# A minibinder against translation initiation factor IF-3

The target is translation initiation factor IF-3 from the Parcubacteria group.

Target sequence: MRNNRRYKPKIVGKKYRINNWIRSPKVNVINEEGQQLGVLTIQEAMDLATKAGLDLVEVSPIADPPVCRIMDYGKFQYQQNRSQQKKSKKVEIKGVRLSFKIGQHDLSVKQKQVCKFLEQGHKVKIELRLRGRERAFKDRAKELMHQFIQDLGENYKVDKPLSQQGSLITTIITKNN

Starting binder: SRKKKIKKVIKILIKMFFQYLPDDVTYNIANFIEERDGDLDDDDIEQIKEYIEENIDDFDEERQKFYKEILKILSE

Backbone model:
Amino acid sequence: MRNNRRYKPKIVGKKYRINNWIRSPKVNVINEEGQQLGVLTIQEAMDLATKAGLDLVEVSPIADPPVCRIMDYGKFQYQQNRSQQKKSKKVEIKGVRLSFKIGQHDLSVKQKQVCKFLEQGHKVKIELRLRGRERAFKDRAKELMHQFIQDLGENYKVDKPLSQQGSLITTIITKNN
Amino acid sequence: SRKKKIKKVIKILIKMFFQYLPDDVTYNIANFIEERDGDLDDDDIEQIKEYIEENIDDFDEERQKFYKEILKILSE
């Protein structure tokens, strides 16, 4: 089964609206010194930014009215780009938990979640904790985990084999190269 | 309810916009929610959680507290 039909738009970078690109007639303004000036008309806010020799930047699209800051946008962008370049791409180990009594629908939801993390380049730690009477059925729990992994498909492999510590059964899965 | 969860997250994001100089993580999450009019499915919620988890180590302790609270709400 190919994952092409399940591709969804990721959270992507958006350009800030600045100055004349701001569409709201009123905005909640924070000045260059960090003081909240309250709600102003867009013209009042622009006049303040112009007087300070700075930009009006819409920093909160979801607030009503939007939050805007008076600041040097060029300097801000330069600083953000340096911060972005410093970030290395991180491979993390993401956790996904199963229950012993997991139903078929919830099982498929968990499988989707595991595949999503793996396609993002992460490793996935799959955990199953046995509770109460379930502790007597560790062989069935391991069987459930083996079947779960097998149902992920052939593009994934076990990085760390199933291990058990007390009532917790774990494995780590990674994407095949 | 999911709508109630998303309203709580929006309130936290707005607090962050007032309290801090903007960062791309907060801004991009807010745009993602706004583009969907706050109507997020389970895959959308997981994308927000993953995005936060990918970036949270780059923030100071105080911002990390806000992001951890968002993660907690989205995991309820």

All structures and outcomes here come from computation, and none from measurement.

## Asp24→Glu + Asn28→Val

In binder helix 2, Asp24 hydrogen-bonds to target Tyr16 and Gln80, while Asn28 touches target Gly13 and bonds to the Lys14 backbone. With these replacements, the complex is predicted to be more loosely bound, and no reliable pose emerges. Glutamate may overreach, and valine's side chain cannot hydrogen-bond. The starting binder remains the running best.

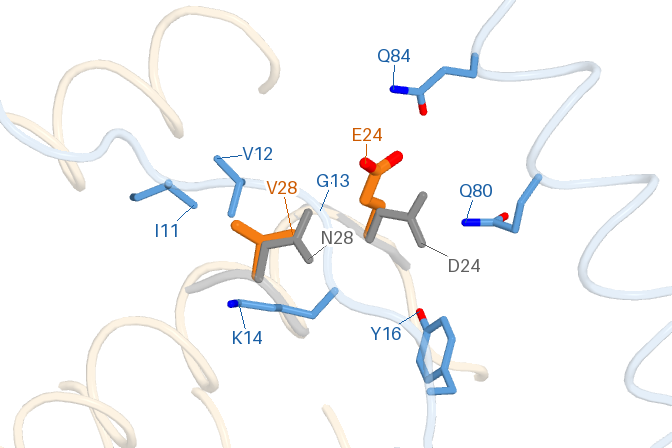
Asp24→Glu + Asn28→Val overlaid on the earlier pose near target Gly13, Lys14, Tyr16 and Gln80, with old side chains gray, new ones orange and target residues blue. Throughout, dashed lines are the polar contacts of just the one model drawn; some don't hold up in repeat predictions, and the text doesn't count them.

## Ile10→Lys + Phe17→Ile + Leu21→Pro + Thr26→Val

Binder Ile10 touches target Ile62, Phe17 covers target Val59, Ser60 and Ile62, and Leu21 meets target Arg69. Thr26 has no steady partner. This design is predicted to bind much like the running best and is set aside. Lys10 still reaches target Ile62, probably through its hydrocarbon stem, and Ile17 touches target Ser60 and Val67. Pro21 only grazes target Arg69, but binder Pro22 picks up that contact.

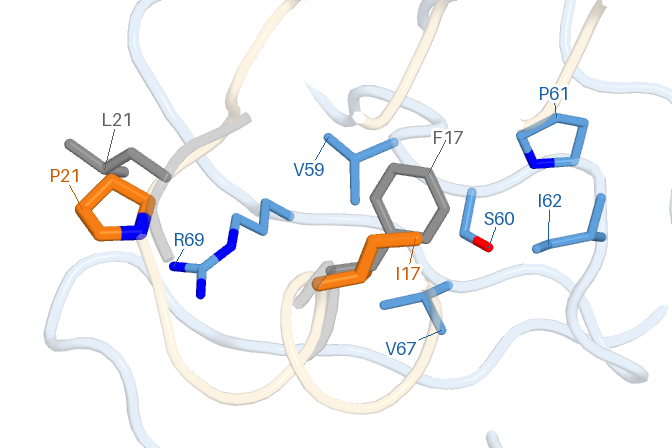
Phe17→Ile + Leu21→Pro beside target Ser60, Val67 and Arg69.

## Phe18→Leu + Leu21→Pro + Asn31→Met + Phe32→Tyr

Binder Phe18, in helix 1, rests against target Asn28, Ile30, Gln36 and Val67, and Leu21 against target Arg69. Asn31 touches target Lys14 and Pro61, and Phe32 target Ile11. The likely result is no real difference in predicted affinity, so nothing is retained. Leu18 keeps only target Val67, Met31 preserves its partners, and Tyr32 adds target Lys10. The broad Phe18 contact appears dispensable.

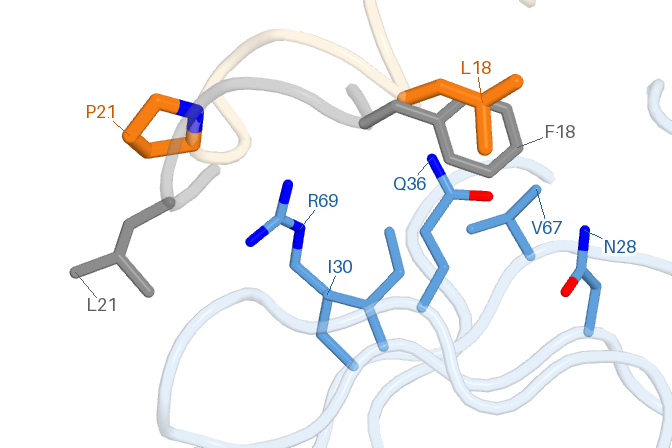
Phe18→Leu + Leu21→Pro near target Ile30, Val67 and Arg69.

## Tyr27→Glu + Phe32→Leu

Binder Tyr27 lies across target Lys14, Lys15, Tyr16, Val59 and Pro61 and hydrogen-bonds to the Lys15 backbone. Phe32 touches target Ile11. The variant is dropped, with weaker predicted binding and an uncertain pose. Despite the nearby lysines, glutamate probably cannot replace the ring's broad surface, though Leu32 may contribute.

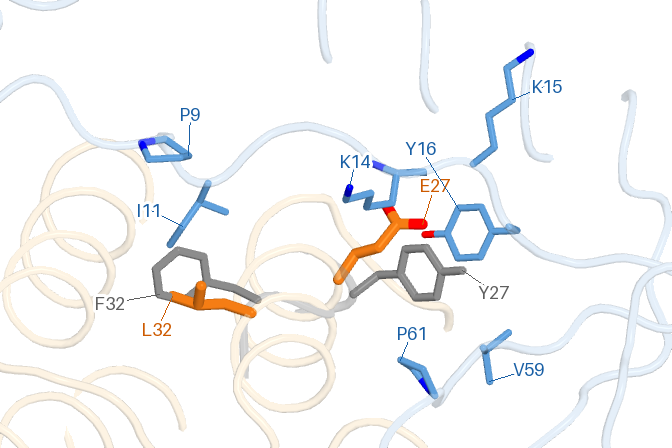
Tyr27→Glu + Phe32→Leu overlaid on the earlier pose near target Ile11, Lys15, Tyr16 and Pro61.

## Phe17→Ser + Asp23→His

Binder Phe17 covers target Val59, Ser60 and Ile62, while loop residue Asp23 skims target Tyr16 and Gln80. With both replaced, the modelled complex is far more tightly bound and becomes the running best. Ser17 makes a backbone hydrogen bond to target Arg69, binder Asp24 gains one to target Tyr16, and His23 remains peripheral. Removing the ring may let the backbone settle closer, although neither replacement is tested alone.

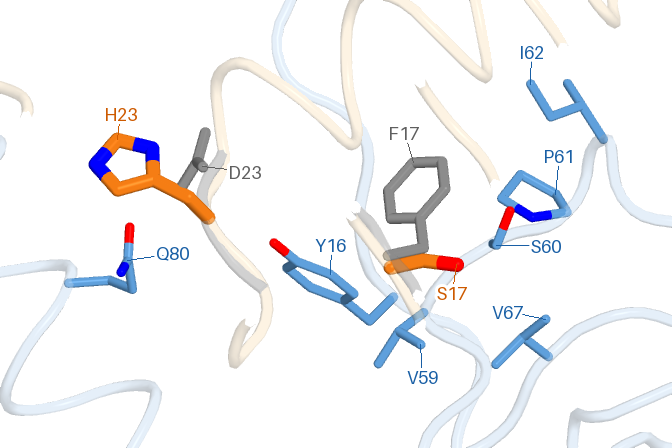
Phe17→Ser + Asp23→His near target Tyr16, Val59, Ser60 and Gln80.

## Phe18→Leu + Glu54→Arg

Binder Phe18 occupies the patch around target Ile30 and Val67, and Glu54 in helix 3 brushes target Lys87. Predicted binding matches the running best, which stands. Leu18 retains target Val67 and its backbone bond to target Arg69, although Ser17 loses its own. Arg54 finds no steady partner, which may explain why reversing the charge matters little.

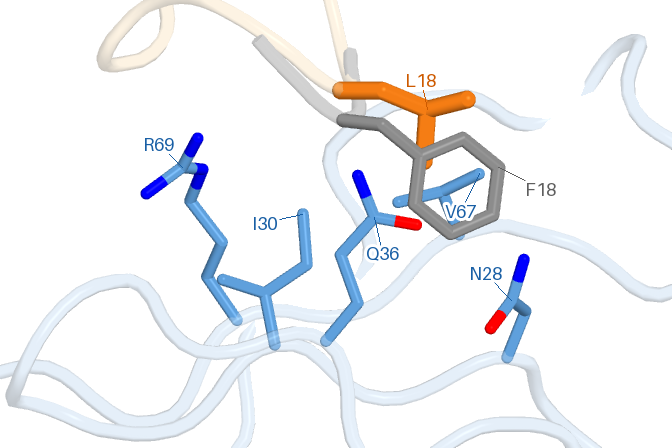
Phe18→Leu beside target Ile30, Val67 and Arg69.

## Ile14→His + Asp24→Ala + Glu34→Asp + Gln47→Met

Binder Ile14 touches target Ile62 and Ala63, and Glu34 also meets target Ile62. Asp24 hydrogen-bonds to target Tyr16 and Gln84, and Gln47 to the target backbone from Pro9 to Ile11. The prediction is a large loss in affinity without a dependable pose, and the design is discarded. Losing the Asp24 carboxylate is a plausible cause, as is crowding target Ile62 with more polar groups.

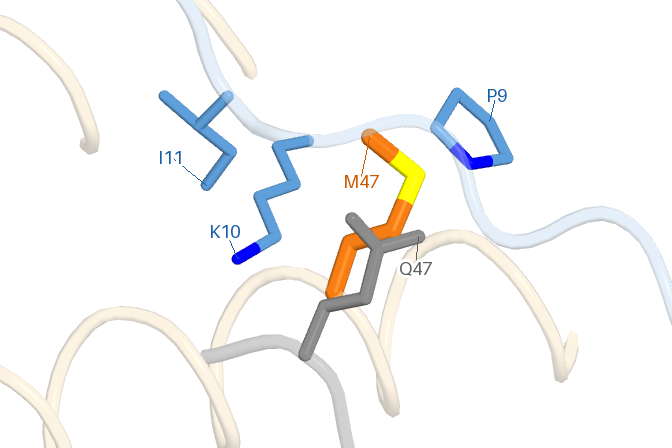
Gln47→Met beside target Pro9, Lys10 and Ile11.

## Leu13→Asn + Asn31→Asp

Binder Leu13 rests on target Ile62, and Asn31 on target Lys14. This variant is rejected: predicted binding is much weaker, and its placement is unresolved. Asparagine at 13 likely removes hydrophobic cover and may unsettle helix 1. Any attraction between Asp31 and the lysine does not rescue the pair.

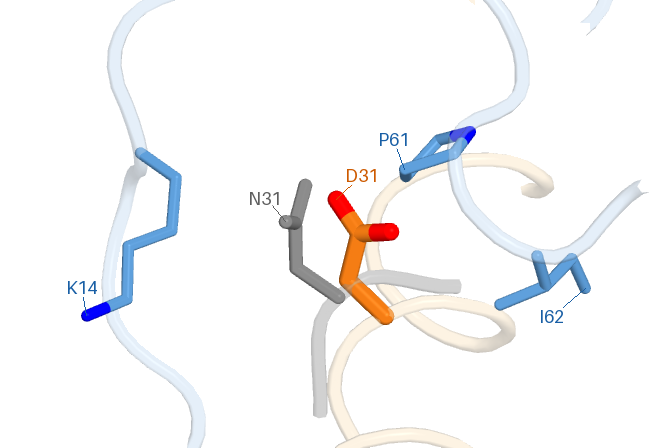
Asn31→Asp overlaid on the earlier pose near target Lys14, Pro61 and Ile62.

## Phe18→Leu + Tyr27→Glu + Gln47→Phe + Asn55→Trp

Binder Phe18 touches the target Val67 patch, and Tyr27 spans target Lys14 to Tyr16, Val59 and Pro61. Gln47 bonds to the target backbone around Lys10, and Asn55 to target Lys87. With these replacements, the computed complex is far looser and has no trustworthy pose, so the running best holds. Leu18 has been tolerated before, which casts suspicion on Glu27 and the bulky rings at 47 and 55.

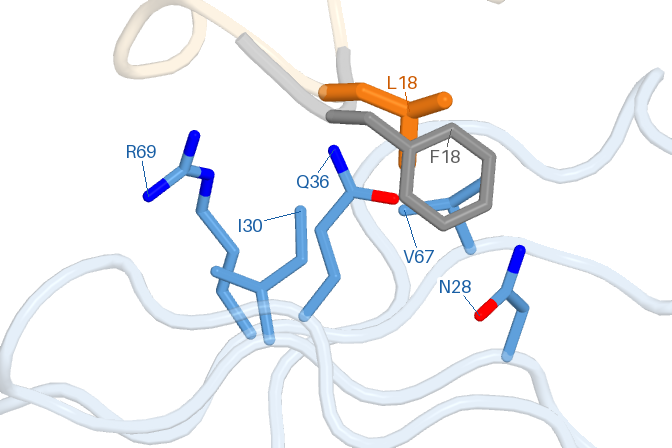
Phe18→Leu near target Asn28, Ile30 and Val67.

## Phe18→Leu + Pro22→Val + Ala30→Ser + Glu34→Leu

Binder Phe18 again covers the target Val67 patch, and Pro22 nestles among target Tyr16, Val59, Met71 and Phe76. Ala30 touches target Pro61 and Ile62, and Glu34 only Ile62. This design is predicted to bind more tightly and takes over as the running best. Leu18 meets target Ile30 and Val67, Val22 keeps only target Val59, and Ser30 keeps target Ile62. Leu34 covers both target Pro61 and Ile62, a nonpolar match that may account for the gain.

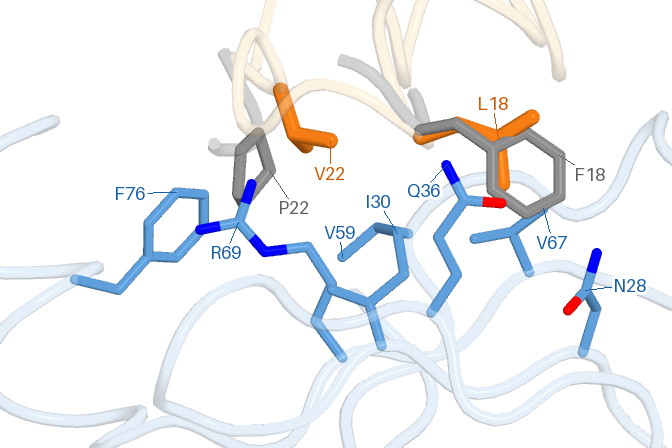
Phe18→Leu + Pro22→Val near target Ile30, Val59, Val67 and Phe76.

## Val22→Pro + Gln47→Ala

Binder Val22 touches target Val59, and Gln47 bonds to the backbone of target Pro9 and Ile11. The computed result is a gain in affinity, and both replacements carry forward. Pro22 recovers target Tyr16, Met71 and Phe76, while Ala47, Phe32 and Asp43 gather against target Pro9. Proline probably fills its hollow better and stiffens the loop, and alanine may allow a closer approach.

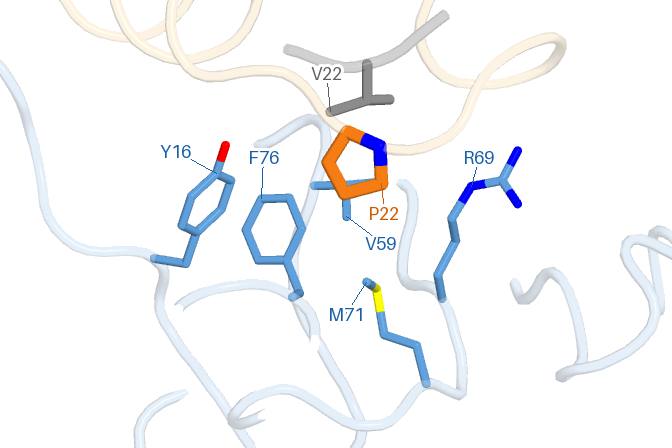
Val22→Pro near target Tyr16, Val59, Met71 and Phe76, with the old binder overlaid on the new pose.

## His23→Asp + Phe32→Tyr

Binder His23 grazes target Tyr16 and Gln80, and Phe32 touches target Pro9 and Ile11. The variant brings neither gain nor loss in predicted binding and is not adopted. Asp23 stays peripheral, and Tyr32 holds only target Ile11. This tolerance at 23 suggests that Ser17 drove the earlier joint gain.

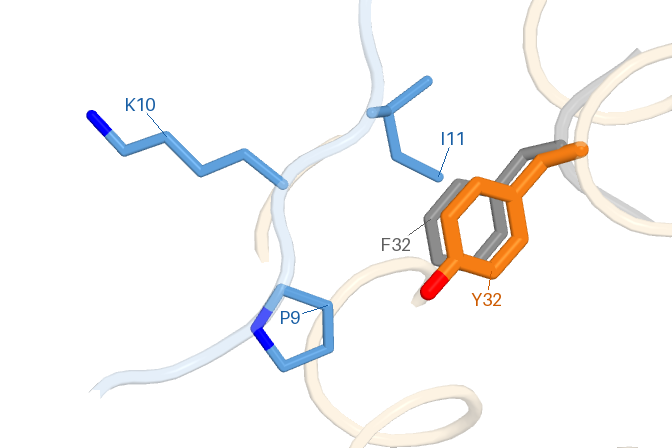
Phe32→Tyr beside target Pro9, Lys10 and Ile11.

## Asp44→Gln + Ile48→Tyr

In binder helix 3, Asp44 skims target Pro9 and Ile48 presses against target Ile11. With this pair, the modelled complex is much more loosely bound, and the running best stays. Gln44 reaches target Pro9, but binder Asp43 loses it, and Tyr48 scarcely meets target Ile11. The ring may be too large for a space that suits isoleucine.

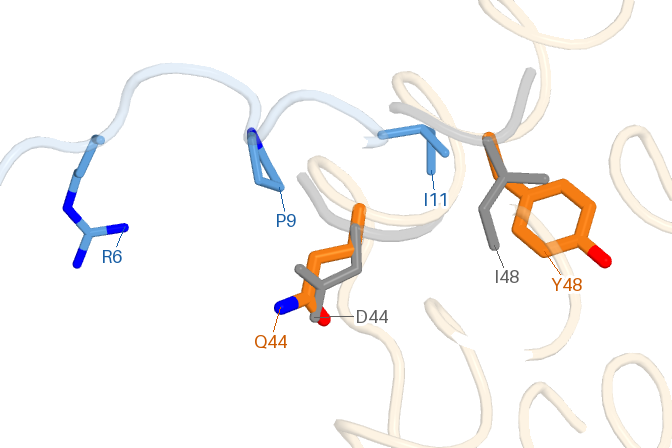
Asp44→Gln + Ile48→Tyr near target Arg6, Pro9 and Ile11.

## Ile10→Leu + Glu35→Thr + Glu53→Met + Lys68→Glu

Binder Ile10 touches target Ile62, and Glu35 forms a salt bridge with target Lys14. Glu53 and Lys68 lack steady partners. This design is predicted to bind far more loosely and is abandoned. The pose shifts, none of the new residues holds the target, and binder Asn55 loses target Lys87. The missing salt bridge may matter, but so may changes within the binder's fold.

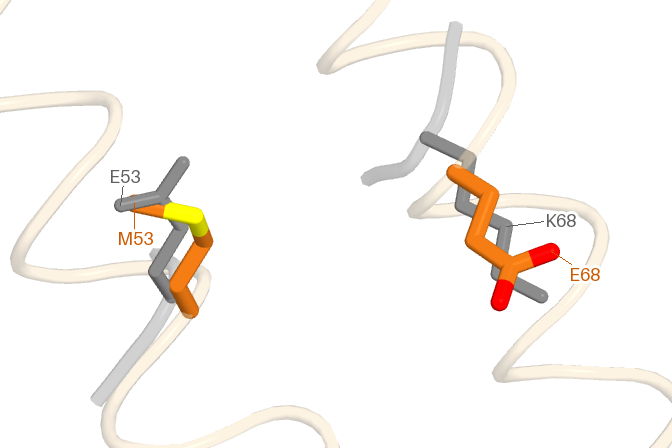
Glu53→Met + Lys68→Glu, with the old binder overlaid on the new pose and no target residue close enough to draw.

## Ile6→Val + Tyr20→Gly

Binder Ile6 makes no steady target contact, and loop residue Tyr20 bonds to target Arg69 through its backbone. Predicted affinity shows no real difference, leaving the running best unchanged. Gly20 preserves that bond, so the ring seems unnecessary. Binder Leu18 loses its bond to target Arg69, and Asp24 its bond to target Gln80, without evident cost.

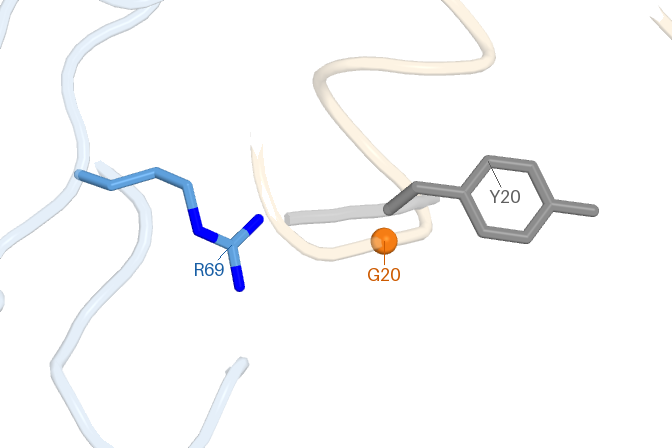
Tyr20→Gly beside target Arg69.

## Leu34→Thr + Glu35→Lys

Binder Leu34 covers target Pro61 and Ile62, and Glu35 pairs with target Lys14. The variant is dropped for weaker predicted binding. Thr34 hardly reaches either partner, and Lys35 puts a positive charge beside the target lysine. Reduced nonpolar contact and repulsion could each be responsible.

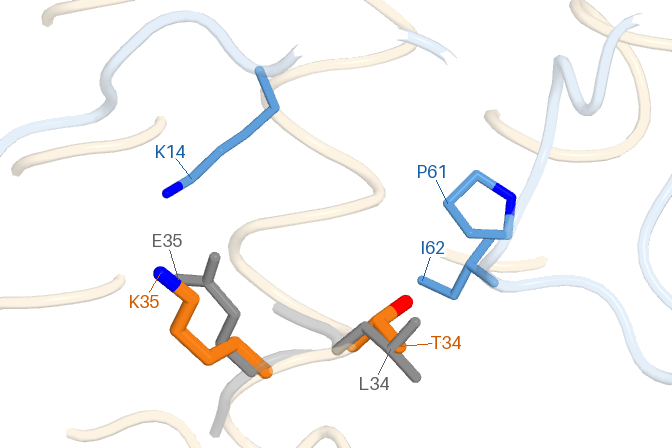
Leu34→Thr + Glu35→Lys near target Lys14, Pro61 and Ile62.

## Lys15→Arg + Phe32→Tyr

Binder Lys15 has no steady partner, while Phe32 touches target Pro9 and Ile11. With these replacements, the modelled complex seems just as tightly bound, and neither is kept. Arg15 remains unengaged, and Tyr32 retains target Ile11, suggesting that either ring serves here.

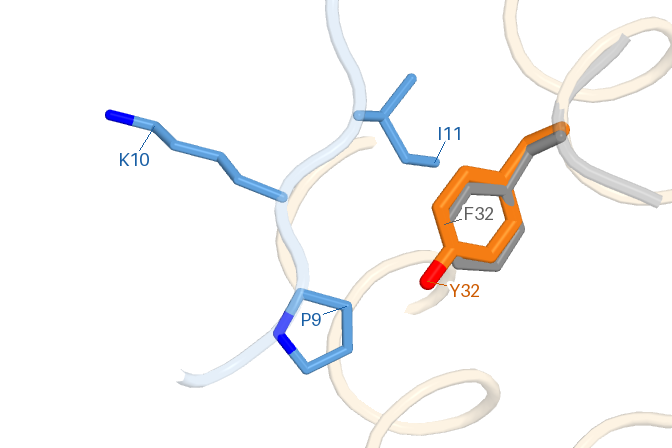
Phe32→Tyr near target Pro9, Lys10 and Ile11.

## Leu34→Val + Arg36→Glu

Binder Leu34 spans target Pro61 and Ile62, and Arg36 brushes target Pro9. Predicted binding is far looser, so the running best stands. Val34 keeps only target Ile62. Glu36 forms a salt bridge with target Arg5, but the pose shifts and binder Asp24 loses its bonds to target Tyr16. The new ion pair may pull the binder out of position, or valine may be too short and too poor a helix former.

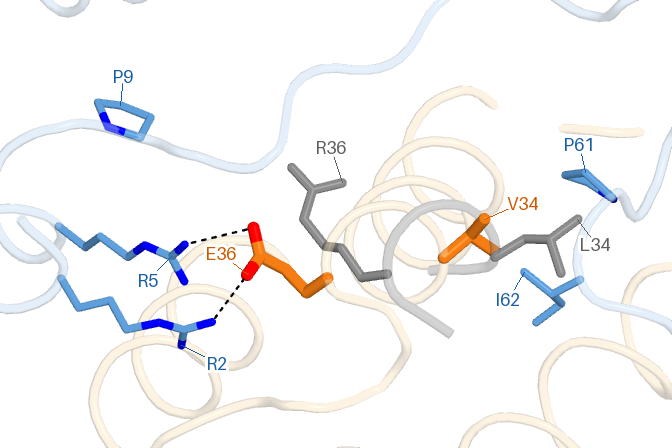
Leu34→Val + Arg36→Glu near target Arg5, Pro61 and Ile62.

## What the predictions favor

The best design overall comes from Val22→Pro + Gln47→Ala. It has a confidently modelled interface and far better predicted binding than the start, from which it differs by Phe17→Ser + Phe18→Leu + Asp23→His + Ala30→Ser + Glu34→Leu + Gln47→Ala.

Final binder: SRKKKIKKVIKILIKMSLQYLPHDVTYNISNFILERDGDLDDDDIEAIKEYIEENIDDFDEERQKFYKEILKILSE

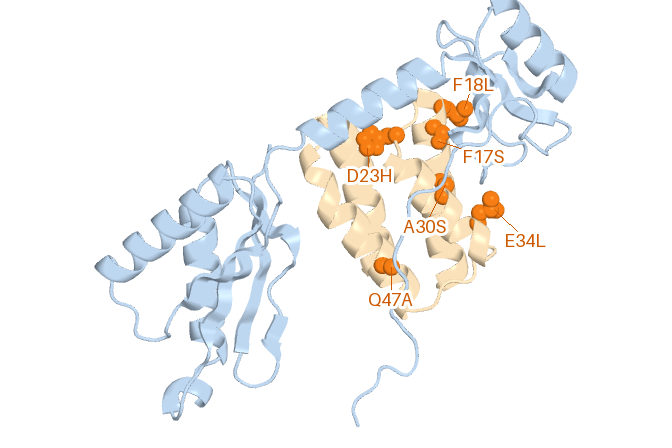
The final complex, with the target pale blue, the binder pale orange and side chains that differ from the start as orange spheres.

Because replacements always come in groups, preferences at single positions are inferences. The predictions favor a nonpolar core of contacts: binder Pro22 against target Tyr16, Val59, Met71 and Phe76, Tyr27 across the target's Lys14 to Tyr16 loop, and Leu34 over target Pro61 and Ile62. Target Pro9 and Ile11 suit a small residue at binder position 47, isoleucine at 48 and an aromatic ring at 32.

The favored polar anchors are binder Asp24 at target Tyr16, Asn28 at the target Lys14 backbone, and Glu35 at that lysine's charge. Target Arg69 is held by the binder backbone at 17, 18 and 20, where large rings appear unnecessary and a small serine at 17 accompanies the largest gain.

Changes best avoided, on these predictions, are glutamate at binder position 27, replacement of Asp24 or Glu35, polar residues at 13 and 14, shorter side chains at 34, and bulky rings at 47 or 48.